# Designing a minibinder against an ankyrin repeat protein

The site on this ankyrin repeat domain-containing protein from Enterobacteriaceae posed a mixed chemical problem. Its helices exposed leucine, valine and phenylalanine side chains, while neighboring loops carried asparagines, aspartates and backbone polar groups. A binder had to cover the oily surface without stranding polar atoms away from water. All structures and binding effects described here were computed, and none has been tested experimentally.

Target sequence: MISRENNKNNLFRVKSKNGVLRCLKAGMDINMCNSKGQTALFTCNVPEAIQAMIDADIDIHHLDNDGNNALFYAQNVETVELLVSGDAANLLI

Starting binder, a 92-residue minibinder: MSKEEEVEERIEKILKVMFKGSRRKRKKIKEYKEGKEEESEDELVEYMFDDMPEAFQKMIKSYYKEEVGKEFTKEEFKEIIREVIEEIIKLI

The two are predicted to dock like this:
């Protein structure tokens, strides 16, 4: 299981931009991983929170323990659009 | 450019990101390019389609249907996959 704090500031449970910002203000590493090797980018389905993570320089190219990026697990088109636009062109190099 | 063409180009971009961002998929394409096994391009395309999560496949088909107003067939999906594979081969 992921390493989690038992409080309201949990990066893997954020549902808003402000939730992301509060976690960062509390000193959480934006790139912290759960037990599957996934960052919060992999598990979040809220576009405004995803954008806030990208704006905070989360590693969008991170691969989980299966060698897949977050795009593999996207469940809606808004999330796909954000992940594709968030510096996806650098994958070409 | 027609709406259909715009949506197909968008899907192509999405698949490029997915395939390039997967270590397993890049390795499979590289092995095909290097000719280590007798695997046709059609077989590679089928593999790449089947390796994609079914929920992702359904999301793409639904997106196309909503934007274009037509069904997005497996054959059309596989043609975009083929184009992406061919482009990645030129880059590696």
């Amino acid at each position: 299981m992921i390493s989690r704090e038992n409080n309201k500031n949990n990066l893997f449970r954020v549902k808003s931009k402000n939730g992301v910002l509060r976690c960062l203000k509390a000193g959480m590493d934006i790139n912290m991983c759960n037990s599957k090797g996934q960052t919060a980018l992999f598990t979040c389905n809220v576009p405004e929170a995803i954008q806030a993570m990208i704006d905070a320089d989360i590693d969008i190219h991170h691969l989980d323990n299966d060698g897949n990026n977050a795009l593999f697990y996207a469940q809606n088109v808004e999330t796909v659009e954000l992940l594709v636009s968030g510096d996806a062109a650098n994958l070409l190099i | 450019m027609s709406k259909e063409e715009e949506v197909e180009e968008r899907i192509e971009k999405i698949l490029k990101v997915m395939f390039k961002g997967s270590r397993r998929k890049r390795k499979k394409i590289k092995e095909y390019k290097e000719g280590k096994e007798e695997e046709s391009e059609d077989e590679l395309v089928e593999y790449m389609f089947d390796d994609m999560p079914e929920a992702f496949q359904k999301m793409i088909k639904s997106y196309y249907k909503e934007e274009v107003g037509k069904e997005f067939t497996k054959e059309e999906f596989k043609e975009i996959i083929r184009e992406v594979i061919e482009e990645i081969i030129k880059l590696i």

Each design was made from the best one so far, called the reference, and compared with it. Changes always refer to the binder.

## Design 1

D to Y at position 51 (helix 3) was combined with F to W at position 56 (helix 4). D51 had grazed target F72, and F56 had lightly touched target L71, A74 and V80.

The predicted effect was negative, and the starting binder remained the reference. No reliable pose emerged. Either larger ring may have crowded the interface.

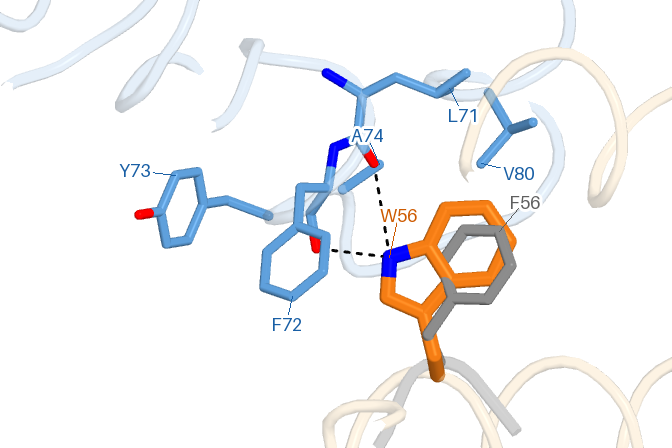
F to W at position 56 near target L71, F72, A74 and V80, with the old side chain gray, the new one orange and target residues blue. Each close-up shows one of several predicted models, with close polar atoms joined by dashes; only those that persist from model to model count as bonds in the text.

## Design 2

The changes were K to I at position 16 (helix 1) and R to E at position 24 (helix 2). K16 had no persistent target contact, while R24 had brushed target D66, N68 and F72.

The pair was expected to enhance affinity and became the reference. Neither new residue engaged the target steadily, but binder S22 now packed on target F72. The benefit may have been indirect, through a settling of that loop.

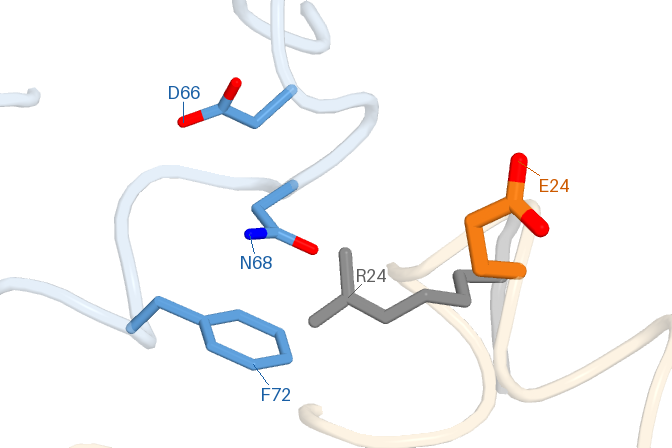
R to E at position 24, with target D66, N68 and F72.

## Design 3

K to M at position 20 (helix 1) accompanied F to L at position 56. K20 had skimmed target L91, L92 and I93, and F56 had rested on target L71.

This design was predicted to bind more weakly and was dropped. M20 packed on target L92, but L56 only grazed target L71 and V80. Leucine perhaps filled the space less well than phenylalanine.

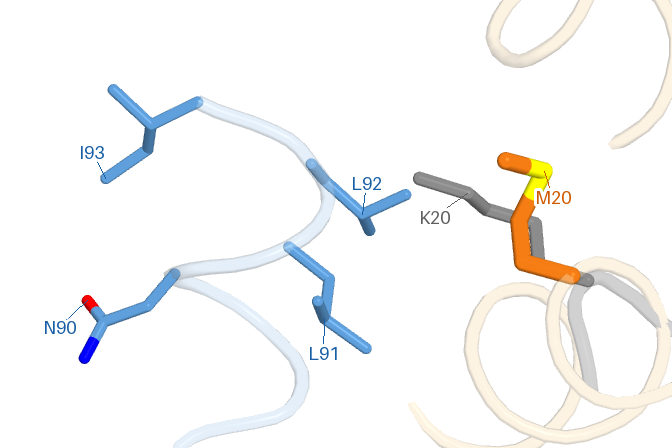
K to M at position 20, with target L91, L92 and I93.

## Design 4

This design carried R to D at position 23 (helix 2) and P to A at position 53, in a loop. R23 had packed on target L63 and shared a backbone hydrogen bond with target G67. P53 had lain against target F72.

The predicted effect was strongly negative, and the reference stood. The model could not place the binder with confidence. Aspartate may have been repelled by target D66, or losing proline may have loosened its loop.

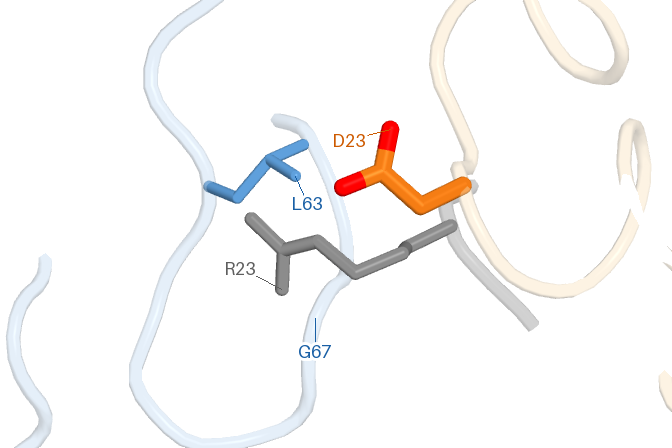
R to D at position 23, with target L63 and G67.

## Design 5

K to E at position 27 (helix 2) was paired with M to F at position 59 (helix 4). K27 had no lasting contact, whereas M59 had packed on target Q75, N76 and V80.

The combination was computed to be unfavorable and was not kept. E27 stayed clear of the target. F59 retained methionine's partners and added target V77, but binder F56 lost its packing on target L71. That loss or the charge reversal could have been responsible.

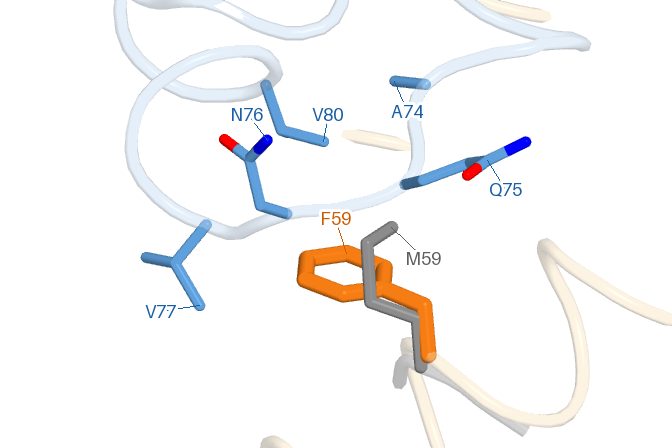
M to F at position 59, with target Q75, N76, V77 and V80.

## Design 6

The only change was S to A at position 22, in the loop after helix 1. S22 had hydrogen bonded to target N68 and packed on target F72.

The design was predicted to bind more tightly and became the reference. A22 kept the F72 contact, while binder M18 gained a backbone hydrogen bond to target N69 and binder M59 reached target A74. A methyl group probably suited the aromatic ring well enough to outweigh the lost hydroxyl bond.

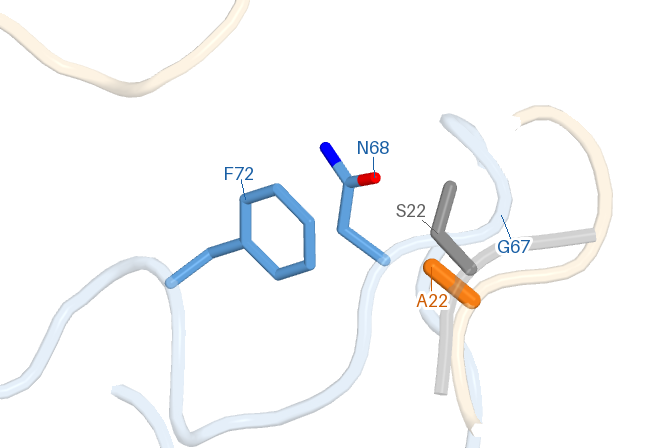
S to A at position 22, with target G67, N68 and F72.

## Design 7

G to V at position 21 (helix 1) came with F to Y at position 56. G21 had lightly touched target L63 and N69, and F56 had brushed target L71, F72, A74 and V80.

These changes were expected to reduce affinity sharply and were discarded. No dependable pose was found. Valine may have blocked the close approach that glycine allows, and tyrosine may have pushed a hydroxyl into nonpolar surroundings.

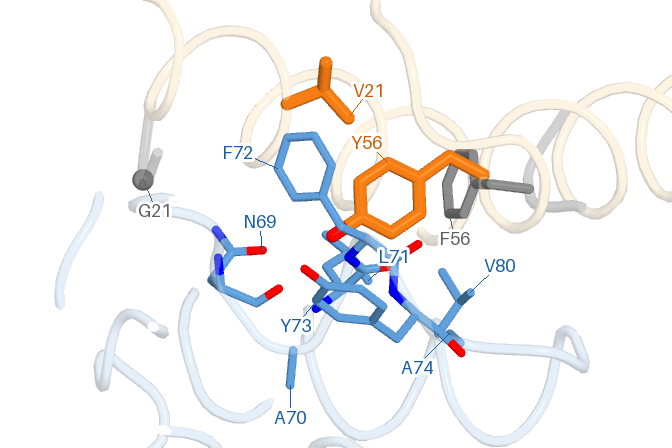
F to Y at position 56 and G to V at position 21, laid onto the earlier pose, with target N69, L71, F72, A74 and V80.

## Design 8

The changes were K to Y at position 20 and E to D at position 24. K20 had grazed target L91, and E24 had no steady partner.

The predicted effect was neutral, so the reference stayed. Y20 packed on target L91, D24 brushed target D66, and binder V17 traded target V84 for A88. These peripheral adjustments apparently balanced out or mattered little.

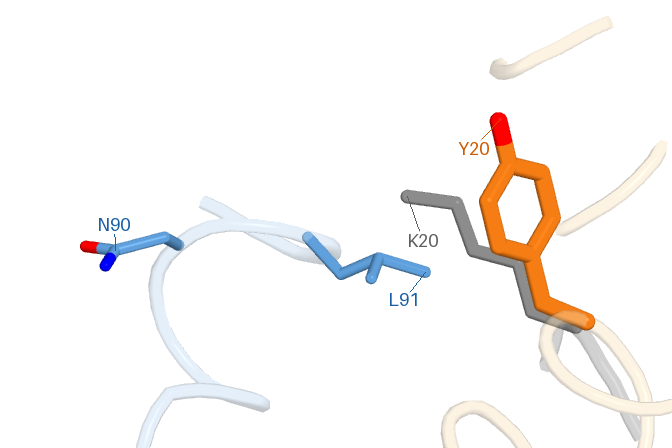
K to Y at position 20, with target N90 and L91.

## Design 9

M to F at position 59 returned, now with I to Y at position 88 (helix 5). M59 had covered target A74, Q75, N76, V77 and V80, while I88 had no persistent contact.

The predicted effect was positive, and this became the reference. The pose shifted, putting F59 on target V77, V80, E81 and V84, with Y88 still uninvolved. Binder V17 and G21 gained backbone hydrogen bonds to target N69, as did binder R23 to target N68. Binder M18 lost its N69 bond, and binder I14 and V17 left target V80 and V84, respectively.

Since F59 had also appeared in the unfavorable design 5, its value probably depended on the pose and the accompanying residues.

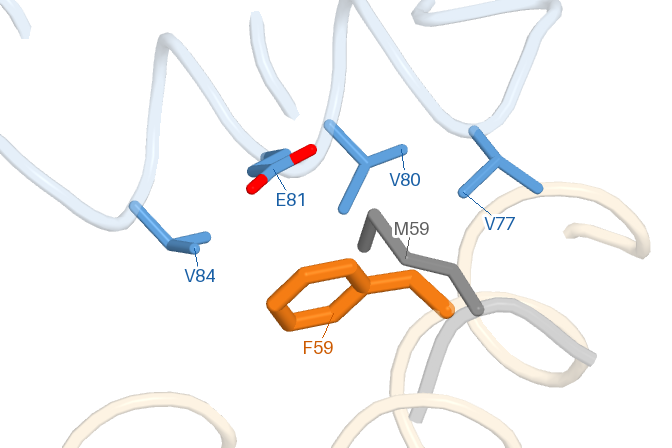
M to F at position 59, with the old binder laid onto the new pose, beside target V77, V80, E81 and V84.

## Design 10

M to S at position 1 altered the binder's N terminus, which had no regular contact with the target.

The change was computed to be unfavorable and was set aside. S1 was equally uninvolved, although binder V17 lost its packing on target L71. The contacts did not explain how that arose.

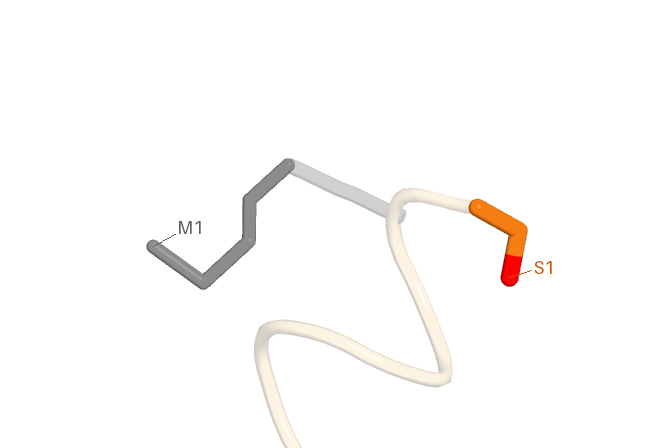
M to S at position 1, with the old binder laid onto the new pose and no target residue close enough to draw.

## Design 11

Helix 4 received A to M at position 55 and F to K at position 59. A55 had sat against target Q75 and N76, and F59 against target V77, V80, E81 and V84.

This design was predicted to bind far more weakly and was abandoned. Its placement was too uncertain to assign contacts. Burying a charge among valines would likely be costly, and methionine may have overfilled alanine's space.

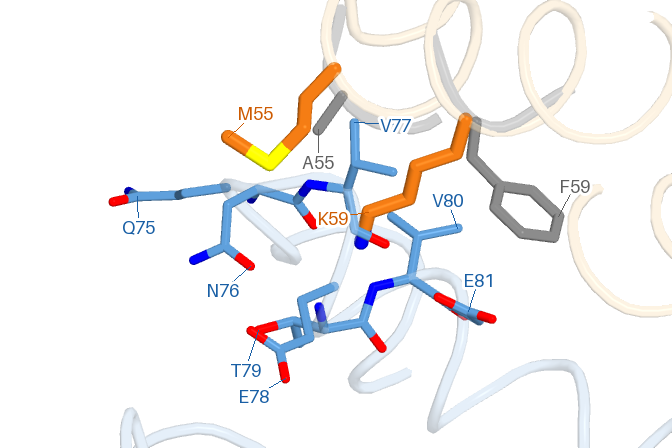
F to K at position 59 and A to M at position 55, laid onto the earlier pose, with target Q75, N76, V77, V80 and E81.

## Design 12

V to Q at position 17 (helix 1) was joined by I to L at position 60 (helix 4). V17 had packed on target H61 and L71 and made a backbone hydrogen bond to target N69. I60 had no steady contact.

The pair was expected to enhance affinity and became the reference. Q17 kept the N69 bond, packed on target L71 and D87, and hydrogen bonded to target N90 and the backbone of target L83. Binder R10 reached target L92, binder K13 packed on target N90, and binder I14 gained a backbone hydrogen bond to N90.

Glutamine's long, amide-tipped side chain plausibly bridged nonpolar and polar surfaces. L60 stayed off the target, but an internal contribution could not be excluded.

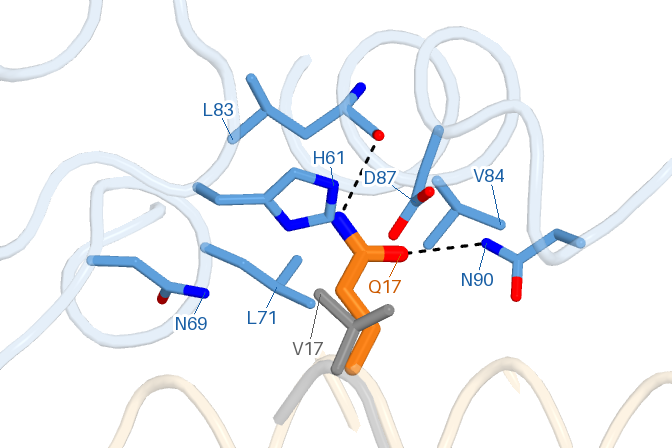
V to Q at position 17, with target N69, L71, L83, D87 and N90.

## Design 13

S to V at position 62 (helix 4) replaced a residue with no lasting target contact.

The predicted effect was negative, leaving the reference in place. V62 also found no partner, and binder K13 lost its packing on target N90. Valine's branching may have strained the helix, though the contacts offered no direct explanation.

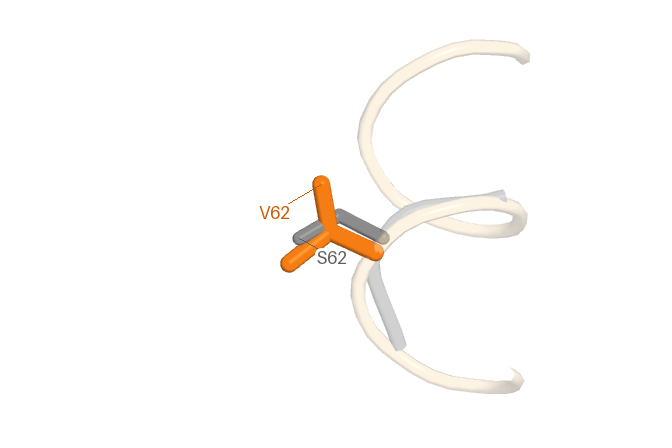
S to V at position 62, with no target residue close enough to draw.

## Design 14

M to Q at position 18 (helix 1) was combined with K to S at position 25 (helix 2). M18 had packed on target L71 and F72, and K25 had no steady contact.

Predicted affinity was essentially unchanged, and the reference was retained. Q18 kept only L71, and S25 remained free. Binder Q17 gained target A89 but lost its bond to target N69, while binder R10 and I14 lost their links to target L92 and N90, respectively. The contacts did not explain why these losses cost so little.

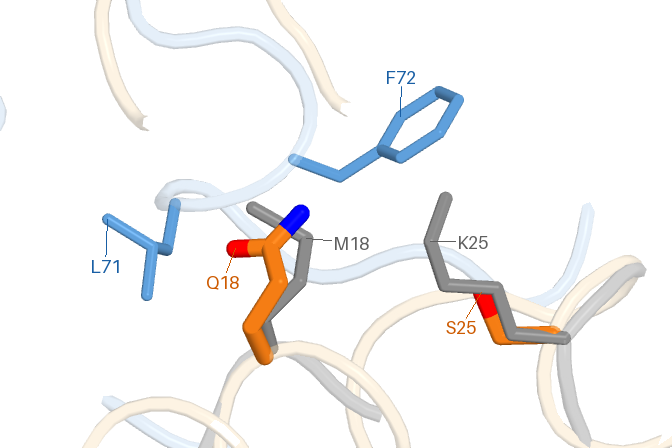
M to Q at position 18 and K to S at position 25, with target L71 and F72.

## Design 15

M to Q at position 18 was tried with K to E at position 58 (helix 4). M18 had lain on target L71 and F72, and K58 had skimmed target V77.

This pairing was computed to be unfavorable and was dropped. Q18 again kept only L71, and E58 packed on V77. Binder Q17 gained a hydrogen bond to target D87 but lost the one to target N69. Binder F56 reached target V80, while binder K13 and I14 lost their links to target N90. Given design 14, suspicion fell on E58, whose charge may have been unwelcome near target E78 and E81.

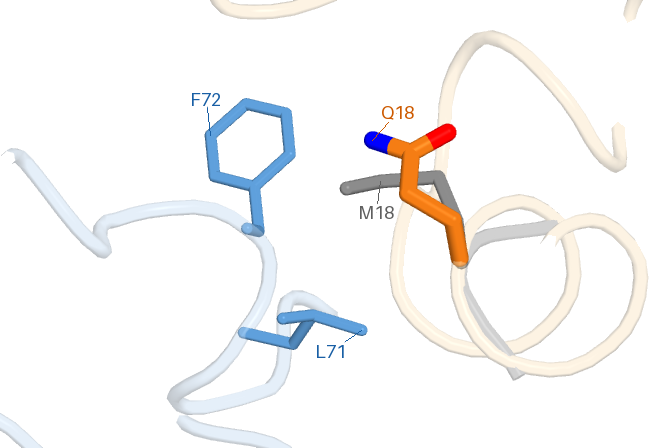
M to Q at position 18, with target L71 and F72.

## Design 16

K to R at position 30 (helix 2) exchanged a residue that had no persistent target contact.

The predicted effect was negligible, and the reference stood. R30 likewise stayed clear, so preserving the charge probably left little to distinguish the two.

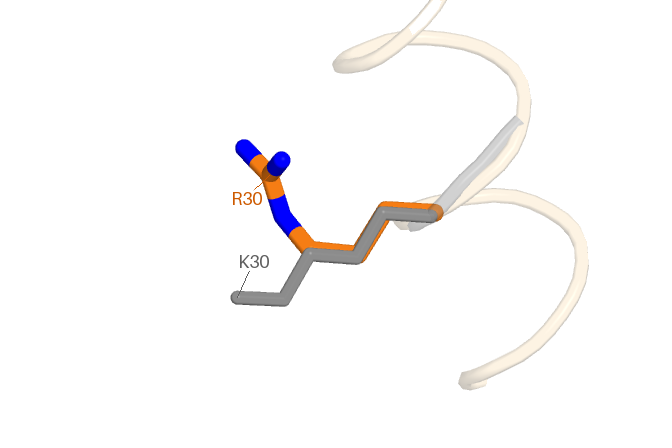
K to R at position 30, with no target residue close enough to draw.

## Design 17

E to R at position 4 (helix 1) accompanied K to E at position 58. E4 had no steady contact, and K58 had grazed target V77.

The design was predicted to bind much more weakly and was not kept. R4 found no partner, and E58 only brushed V77. Binder F56 gained target V80, but binder R10 lost target L92, and binder K13 and I14 lost their links to target N90. This again implicated E58, although it was never tested alone.

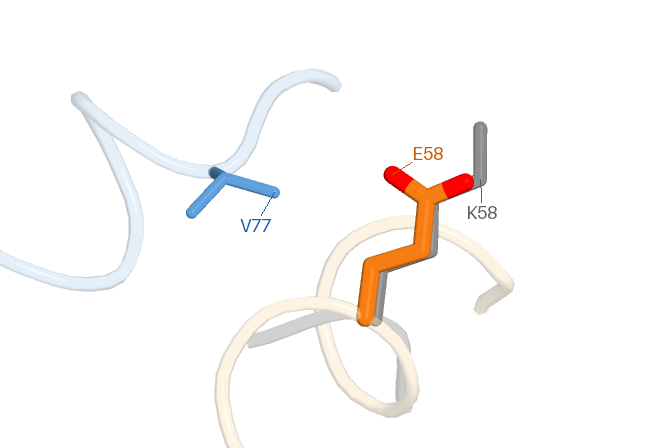
K to E at position 58, with target V77.

## The final design

Design 12 was the best overall, with a confidently modeled interface and far tighter predicted binding than the start. It carried K to I at position 16, V to Q at 17, S to A at 22, R to E at 24, M to F at 59, I to L at 60 and I to Y at 88.

Final sequence: MSKEEEVEERIEKILIQMFKGAREKRKKIKEYKEGKEEESEDELVEYMFDDMPEAFQKFLKSYYKEEVGKEFTKEEFKEIIREVIEEYIKLI

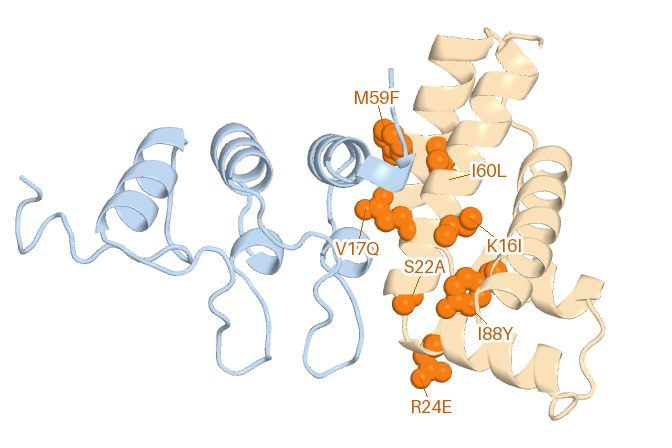
The final complex, with the target pale blue, the binder pale orange and side chains that differ from the start as orange spheres.

## What this target wanted from a binder

The predictions favored nonpolar packing bordered by hydrogen bonds. Binder M18 and F56 covered target L71, with M18 and a small A22 meeting target F72. In the final pose, binder F59 lay along target V77, V80, E81 and V84, and a compact A55 sat against target Q75 and N76.

At the polar margins, they favored a long amide at binder position 17, reaching target N90 and the L83 backbone, supported by binder R10, K13 and I14. Binder G21 bonded to the backbone of target N69, while binder R23 and R26 engaged the target loop from D66 to N68.

The predictions argued against replacing F56, adding bulk at binder positions 21 or 55, and placing acids at 23 or 58 or lysine at 59, although all these warnings came from paired changes. Extra packing at position 20 brought no computed gain, and even changes away from the interface, at 1 and 62, reduced predicted affinity.